Fitting a nanobody to a putative polyhydroxyalkanoic acid system protein

The surface this nanobody covers on its target, a putative polyhydroxyalkanoic acid system protein, is mostly helical, with a small contribution from strands. It mixes phenylalanines and aliphatic side chains with a few polar and positively charged ones. All structures and binding outcomes here are computed, not measured.

Target sequence: MSAIHIHRHHQLGLPQARNIARQWATKAERKFDLRCHYISGDAQDTVRFERSGIQGTLQVRADQFELSAQLGFLFSAFAPSIEAQIAAQIDSLLHAHSTQPA

Starting nanobody: EVQLVESGGRLVRTGGSLRLSCAASGSTFTGLPFGWFRQAPGKEREVVALIDTDGGSTWHADFVKGRFTISRDNAKNTVYLQMNSLKPEDTAVYYCAALPLDTLRFYWGQGTQVTVSS

The predicted pose of the binder on its target:
Amino acid sequence: MSAIHIHRHHQLGLPQARNIARQWATKAERKFDLRCHYISGDAQDTVRFERSGIQGTLQVRADQFELSAQLGFLFSAFAPSIEAQIAAQIDSLLHAHSTQPA
Amino acid sequence: EVQLVESGGRLVRTGGSLRLSCAASGSTFTGLPFGWFRQAPGKEREVVALIDTDGGSTWHADFVKGRFTISRDNAKNTVYLQMNSLKPEDTAVYYCAALPLDTLRFYWGQGTQVTVSS
């Protein structure tokens, strides 16, 4: 079993971070065939995601995203490549919003 | 979509060597991790070796370690399994598989038969 951990700081505030997290969840369902469950909280939200061989969470805070995932054996052999792919998706969404200041 | 065609499986004697090839088409080869799997009669399919997108990271099962080597040639869109010091227990149908990172859904070839005789 192998783990992925991705941490990204931002200055979006919680409403905008929620928007990005929902976009990420929608893309993850389409691209990775994940089942995502969005759980809203007061100071942070959690996106729980799973499929056969992959399970994890995306924590959504006003100033950061934190993604943790556990990979089954066959996927764990490619953990650096899978982590890089997921990180690039998060970075792409953050970059898109950083060019659109409110 | 990825299409995979294995070749090179044949009858060889114990102690012999054989190289399997897996030709890939229908997708960008350099973005795909690959694996070799095998299935012997009456047994479950098992992973033999895995190779990441750039060929720098490989994994081999303990039962083939030191004897089998996975490799890739990006110019030829081909993944190889070099099999040395073959034993009768290596007799199986060998399958190539690809894992597109954008879907994480395995694609499988048709398999190639390897038979190792005494």

Numbering is sequential along each chain, and residues belong to the nanobody unless I assign them to the target. Each trial mutates the parent, meaning the best design so far.

Trial 1 is p.Pro33Leu/p.Leu104Tyr, and my read of the prediction is a large loss in affinity. In the parent, Pro33 in CDR1 rests on target Phe78, while Leu104 in CDR3 sits against target Phe32 and Ile82 and makes a backbone hydrogen bond to target Arg51. The variant has no reliable pose, and this trial cannot separate the two mutations. Neither is kept.

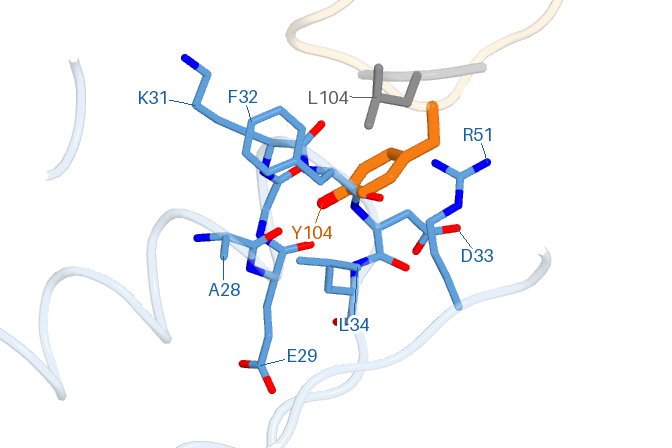
Here p.Leu104Tyr is laid onto the parent's pose near target Lys31, Phe32 and Arg51, with the old side chain gray, the new one orange and target residues blue. Only one of the repeated predictions is pictured each time, with dashes for its possible hydrogen bonds; the description keeps to bonds found in a majority of the models.

Under p.Pro33Phe, trial 2, the interface is predicted to weaken. The proline's contact with target Phe78 gives way to an uncertain binding mode. Aromatic rings often pair well, but this one may be too bulky for the space. The parent stands.

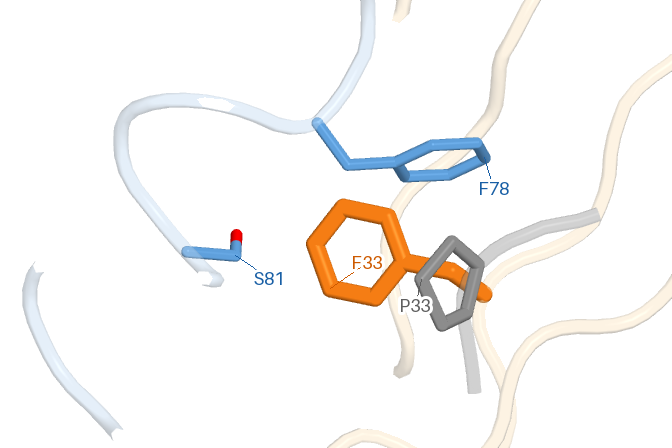
The p.Pro33Phe mutation beside target Phe78 and Ser81.

The short version for trial 3, p.Asp52Leu: better predicted binding. Asp52 in CDR2 hydrogen-bonds to target Ser81, whereas leucine only grazes target Phe78 and Ser81. My inference is that shielding a carboxylate from water beside this greasy patch costs more than the bond repays. This becomes the parent.

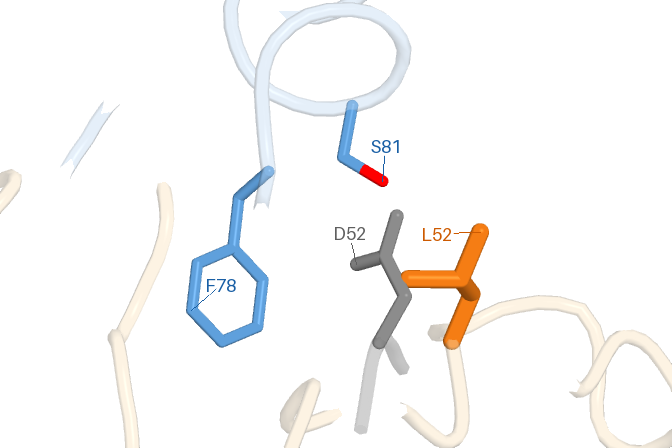
The p.Asp52Leu mutation with target Phe78 and Ser81.

Trial 4 places p.Gly35Phe/p.Thr103Met in the parent and shifts modelled binding unfavorably. In CDR1, Gly35 hardly reaches target Phe78, while Phe35 presses on target Leu74 and Phe78. Val47 and Leu101 pick up contacts too, but Leu50 loses target Ala77 and Phe78, and Leu101 loses target Gln85. In CDR3, Met103 skims target Lys31 and Phe32 as threonine does, without reaching target Arg51. The new ring may disrupt existing packing, though neither mutation is isolated. Both are dropped.

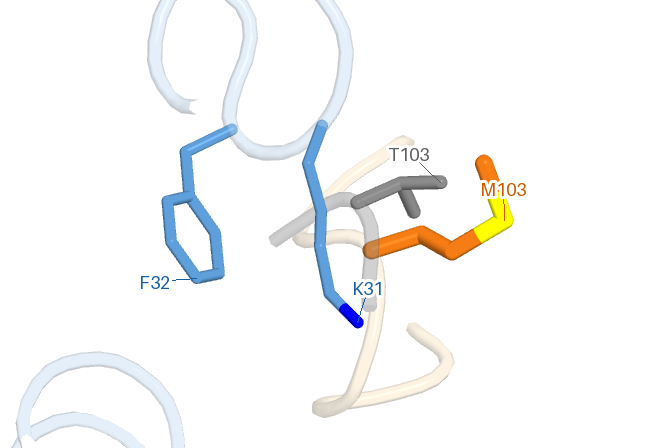
The p.Thr103Met mutation near target Lys31 and Phe32.

My read on trial 5, p.Thr103Tyr: a large computed loss in affinity. Threonine only brushes target Lys31, Phe32 and Arg51, yet the tyrosine variant cannot be placed with confidence. A lightly contacting position may still lack room for a ring. Thr103 stays.

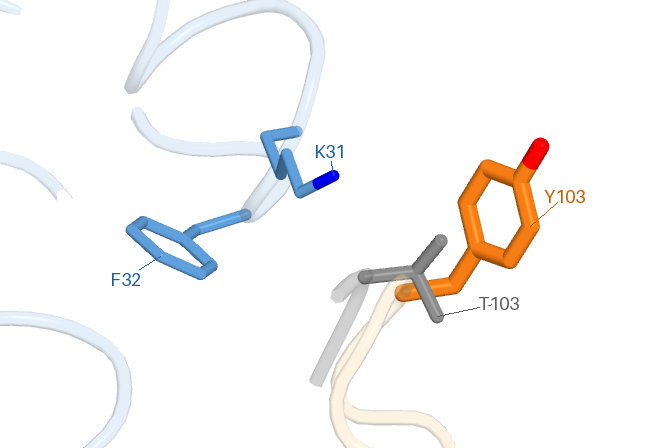
The p.Thr103Tyr mutation beside target Lys31 and Phe32.

Under p.Pro100Leu/p.Asp102Glu, trial 6, the interface is expected to strengthen. Both sit in CDR3. Position 100 has no consistent target contact before or after, and either acid at 102 lightly touches target Lys31, Phe32 and Gln85. Nearby, Leu101 gains target Ile82 and Leu99 loses target Phe75. The loop may settle differently, but the contacts don't really explain the gain. Both mutations carry forward.

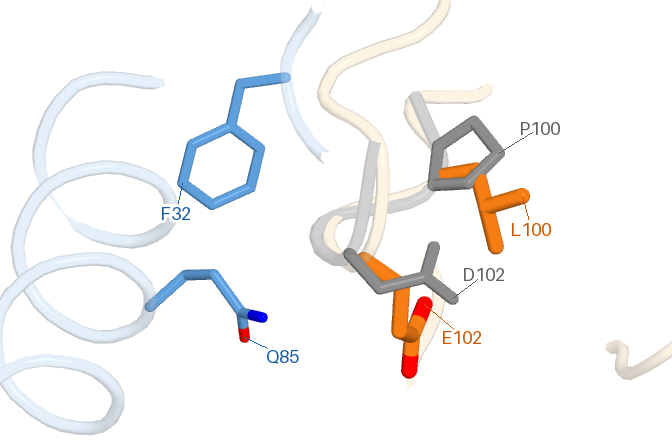
The p.Pro100Leu/p.Asp102Glu pair with target Phe32 and Gln85.

The short version for trial 7, p.Leu101Phe/p.Phe106Val: much worse predicted binding. Leu101 lies along target Ser81, Ile82 and Gln85, and phenylalanine keeps only the serine. Further along CDR3, Phe106 covers target Leu74, Phe75 and Phe78, and valine gives up the leucine. A rigid ring at 101 may follow the helix poorly, but either mutation could be responsible. The parent is unchanged.

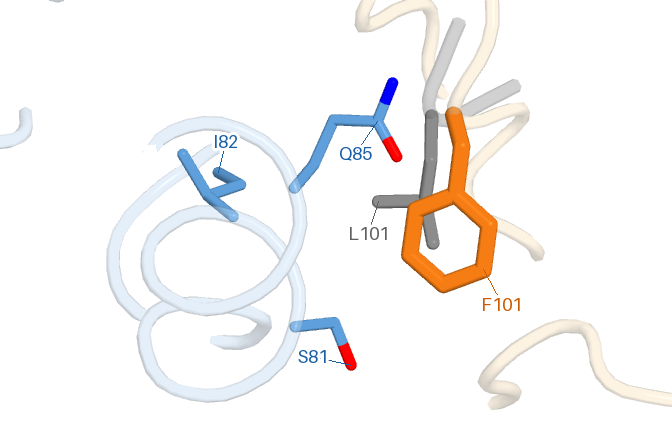
The p.Leu101Phe mutation with target Ser81, Ile82 and Gln85.

Placed in the parent for trial 8, p.Phe106Glu moves computed binding in an unfavorable direction. Glutamate keeps target Leu74 but loses target Phe75 and Phe78, and Leu101 slips off target Gln85. Arg45 and Trp108 now reach target Phe73, and Leu99 regains target Phe75, apparently without compensating. I suspect a charge is unwelcome among these hydrophobic side chains. The mutation is discarded.

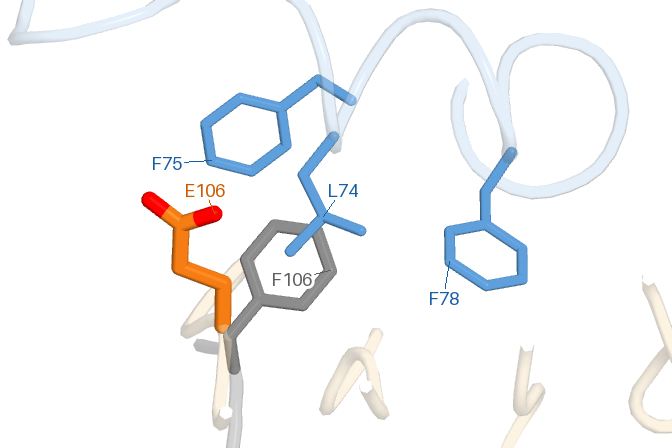
The p.Phe106Glu mutation among target Leu74, Phe75 and Phe78.

Here's my read on trial 9, p.Thr103Ala: no real difference in predicted affinity. Alanine keeps the same glancing contacts with target Lys31, Phe32 and Arg51, and framework Phe37 gains target Ala77. Threonine's hydroxyl therefore seems dispensable, which fits bulk being the problem with tyrosine. The parent keeps Thr103.

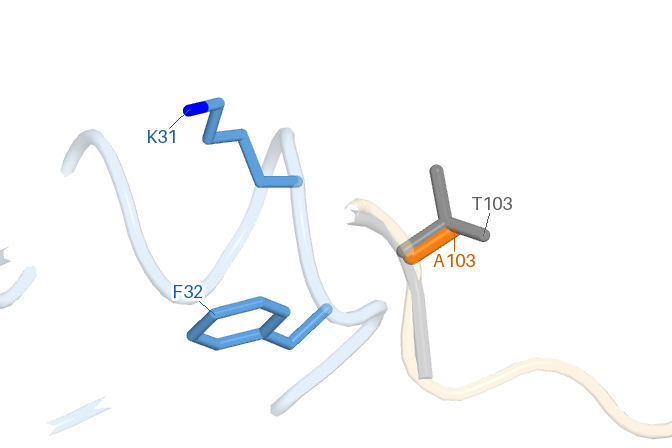
The p.Thr103Ala mutation near target Lys31 and Phe32.

Under p.Thr103Pro/p.Phe106Lys, trial 10, the modelled interface becomes much weaker. Pro103 grazes target Arg30 and Lys31, leaving target Phe32 and Arg51, and Lys106 holds target Leu74 and Phe75 but loses target Phe78. Glu102 gains packing against target Lys31, Leu104 bonds to that lysine backbone to backbone, and Leu99 regains target Phe75, while Leu101 loses target Ile82. Charge at 106 is again a suspect, though proline could also distort the loop. Neither is kept.

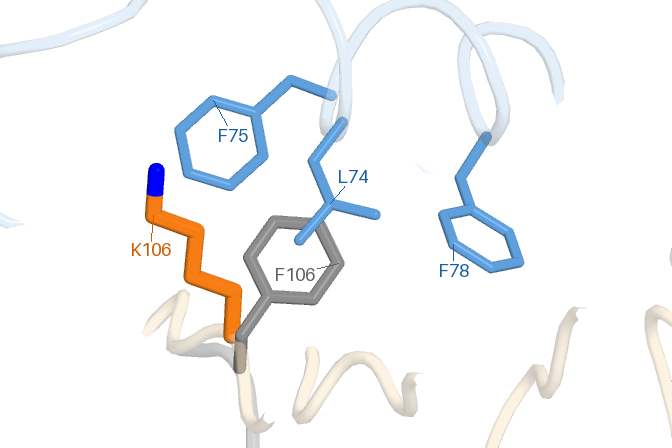
The p.Phe106Lys mutation among target Leu74, Phe75 and Phe78.

The short version for trial 11, p.Leu99Trp/p.Leu104Tyr: far worse expected binding. In the parent's CDR3, Leu99 fits against target Phe78 and Ile82, and Leu104 against target Phe32 and Ile82, with its backbone hydrogen bond to target Arg51. With both enlarged to aromatics, no dependable pose emerges, perhaps through crowding. Both leucines stay.

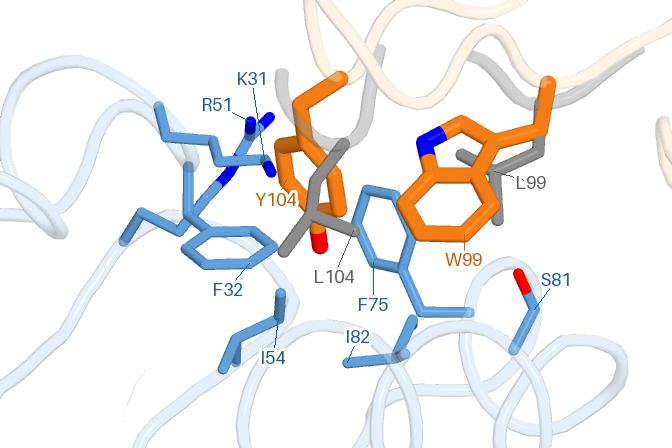
The p.Leu99Trp/p.Leu104Tyr pair with target residues including Phe32, Arg51, Phe75 and Ile82.

Trial 12 puts p.Leu99Trp alone in the parent and shifts predicted binding sharply for the worse. Leucine's packing against target Phe78 and Ile82 again gives way to an unresolved pose, suggesting that an indole is too big here. This mutation is enough to account for trial 11, so the effect of Tyr104 alone remains unknown. The parent stands.

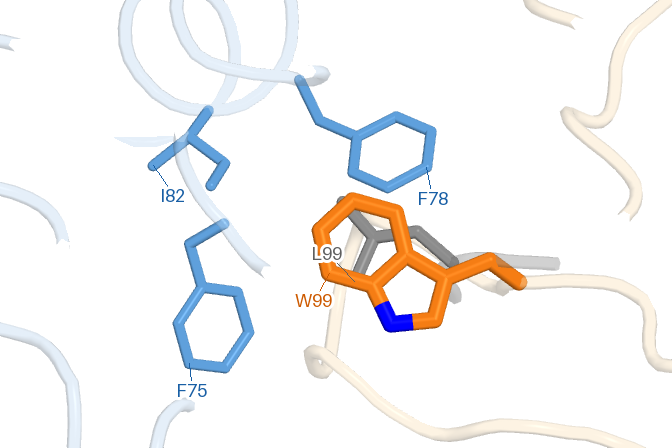
The p.Leu99Trp mutation beside target Phe75, Phe78 and Ile82.

My read on trial 13, p.Pro33Leu/p.Phe106Gly: a gain in computed affinity. Leu33 rests on target Phe78 as proline does, while Gly106 retains only faint contact with target Leu74 and Phe75 and none with target Phe78. Elsewhere, Phe37 gains target Ala77, Arg45 gains target Phe73, and Leu52 forms a backbone hydrogen bond to target Ser81.

Removing the ring may let the framework settle closer without introducing a charge, although I can't divide the credit between the mutations. Leu33 is evidently acceptable in this setting, which casts more suspicion on Tyr104 in trial 1. This is the new parent.

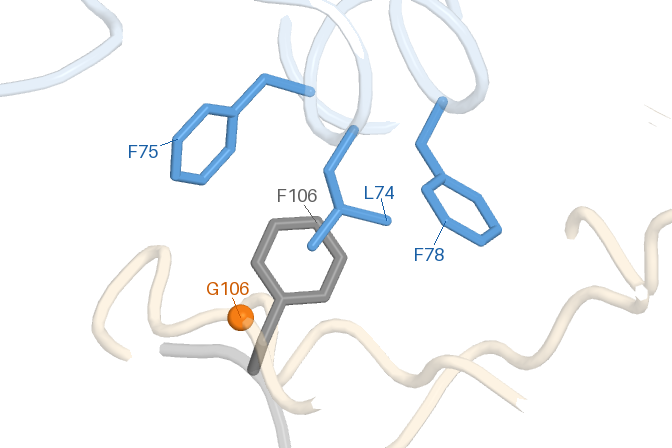
The p.Phe106Gly mutation with target Leu74, Phe75 and Phe78.

Under p.Leu52Ile/p.Leu101Val, trial 14, the predicted interface is about as strong as before. Ile52 preserves the backbone hydrogen bond to target Ser81. Val101 still leans on target Gln85 but loses target Ser81 and Ile82, and the backbone hydrogen bond to that glutamine passes from position 101 to Glu102. Smaller aliphatic side chains thus seem tolerable at 101. The parent is retained.

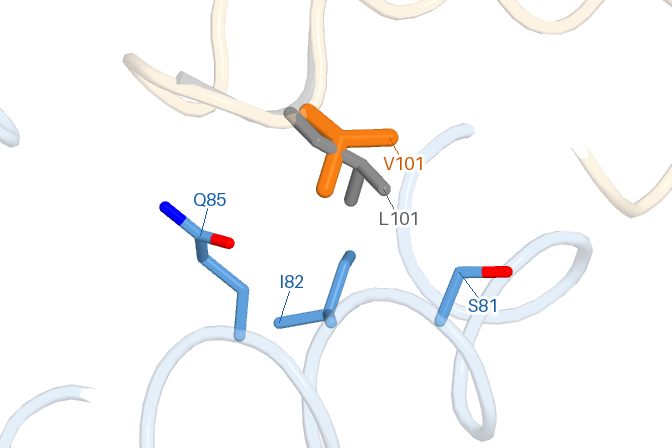
The p.Leu101Val mutation along target Ser81, Ile82 and Gln85.

The short version for trial 15, p.Leu52Asn/p.Thr53Ser: essentially no change in modelled binding. Asn52 loses the bond to target Ser81 and has no stable contact, and its CDR2 neighbor at 53 has none as either threonine or serine. Since asparagine resembles an uncharged aspartate, trial 3 may owe more to removing the charge than to adding leucine. Neither mutation is adopted.

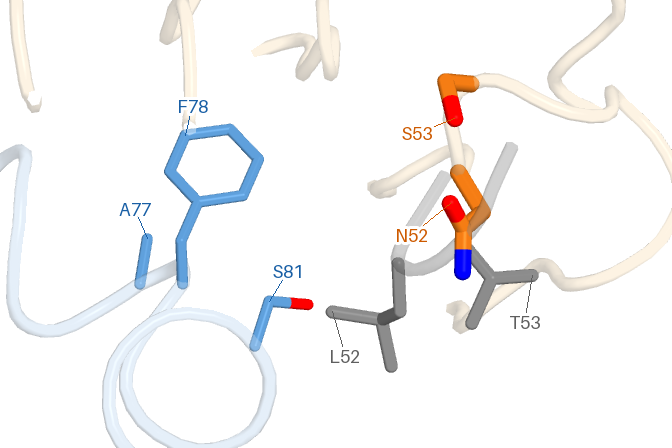
The p.Leu52Asn/p.Thr53Ser pair near target Ala77, Phe78 and Ser81.

In trial 16, p.Phe34Gly/p.Ile51Val leaves expected binding about where it is. Position 34 in CDR1 and position 51 in CDR2 only skim target Phe78, before and after, so their side chains probably add little to the interface. The parent stays.

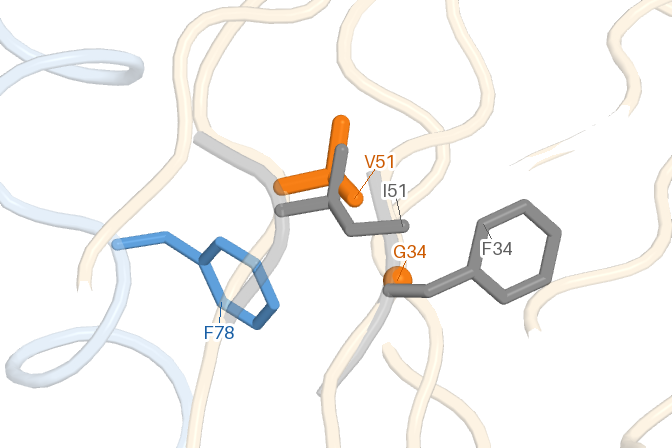
The p.Phe34Gly/p.Ile51Val pair with target Phe78.

The best design overall comes from trial 13. It carries p.Pro33Leu/p.Asp52Leu/p.Pro100Leu/p.Asp102Glu/p.Phe106Gly, has a confidently modelled interface, and is predicted to bind far better than the starting nanobody.

Final sequence: EVQLVESGGRLVRTGGSLRLSCAASGSTFTGLLFGWFRQAPGKEREVVALILTDGGSTWHADFVKGRFTISRDNAKNTVYLQMNSLKPEDTAVYYCAALLLETLRGYWGQGTQVTVSS

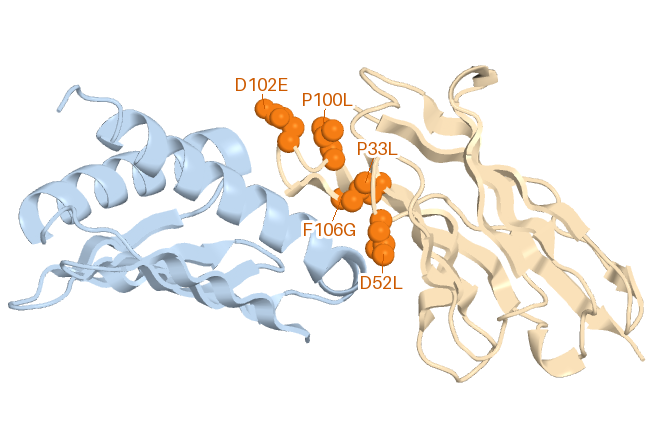
The whole final complex, with the target pale blue, the nanobody pale orange and side chains that differ from the start as orange spheres.

The predictions favor medium-sized aliphatic side chains over the target's hydrophobic helices. Leu33, Leu50 and Leu99 surround target Phe78, while Leu99, Leu101 and Leu104 meet at target Ile82, with Leu104 also reaching target Phe32 and Ile54. The framework takes part too: Phe37, Arg45, Val47 and Trp108 together cover target Phe73 and Leu74. Polar support comes from backbone hydrogen bonds at 52, 101 and 104 to target Ser81, Gln85 and Arg51 respectively, and from a salt bridge between Glu102 and target Lys31.

They also favor an uncharged residue at 52, a small one at 103, and leucine or valine at 101. Leu100 with Glu102, and Leu33 with Gly106, are supported as pairs. Avoid large aromatics at 33, 99 and 103, and charge at 106. Treat aromatics at 35, 101 and 104 and proline at 103 with caution, since they appear only in double mutants predicted to bind worse.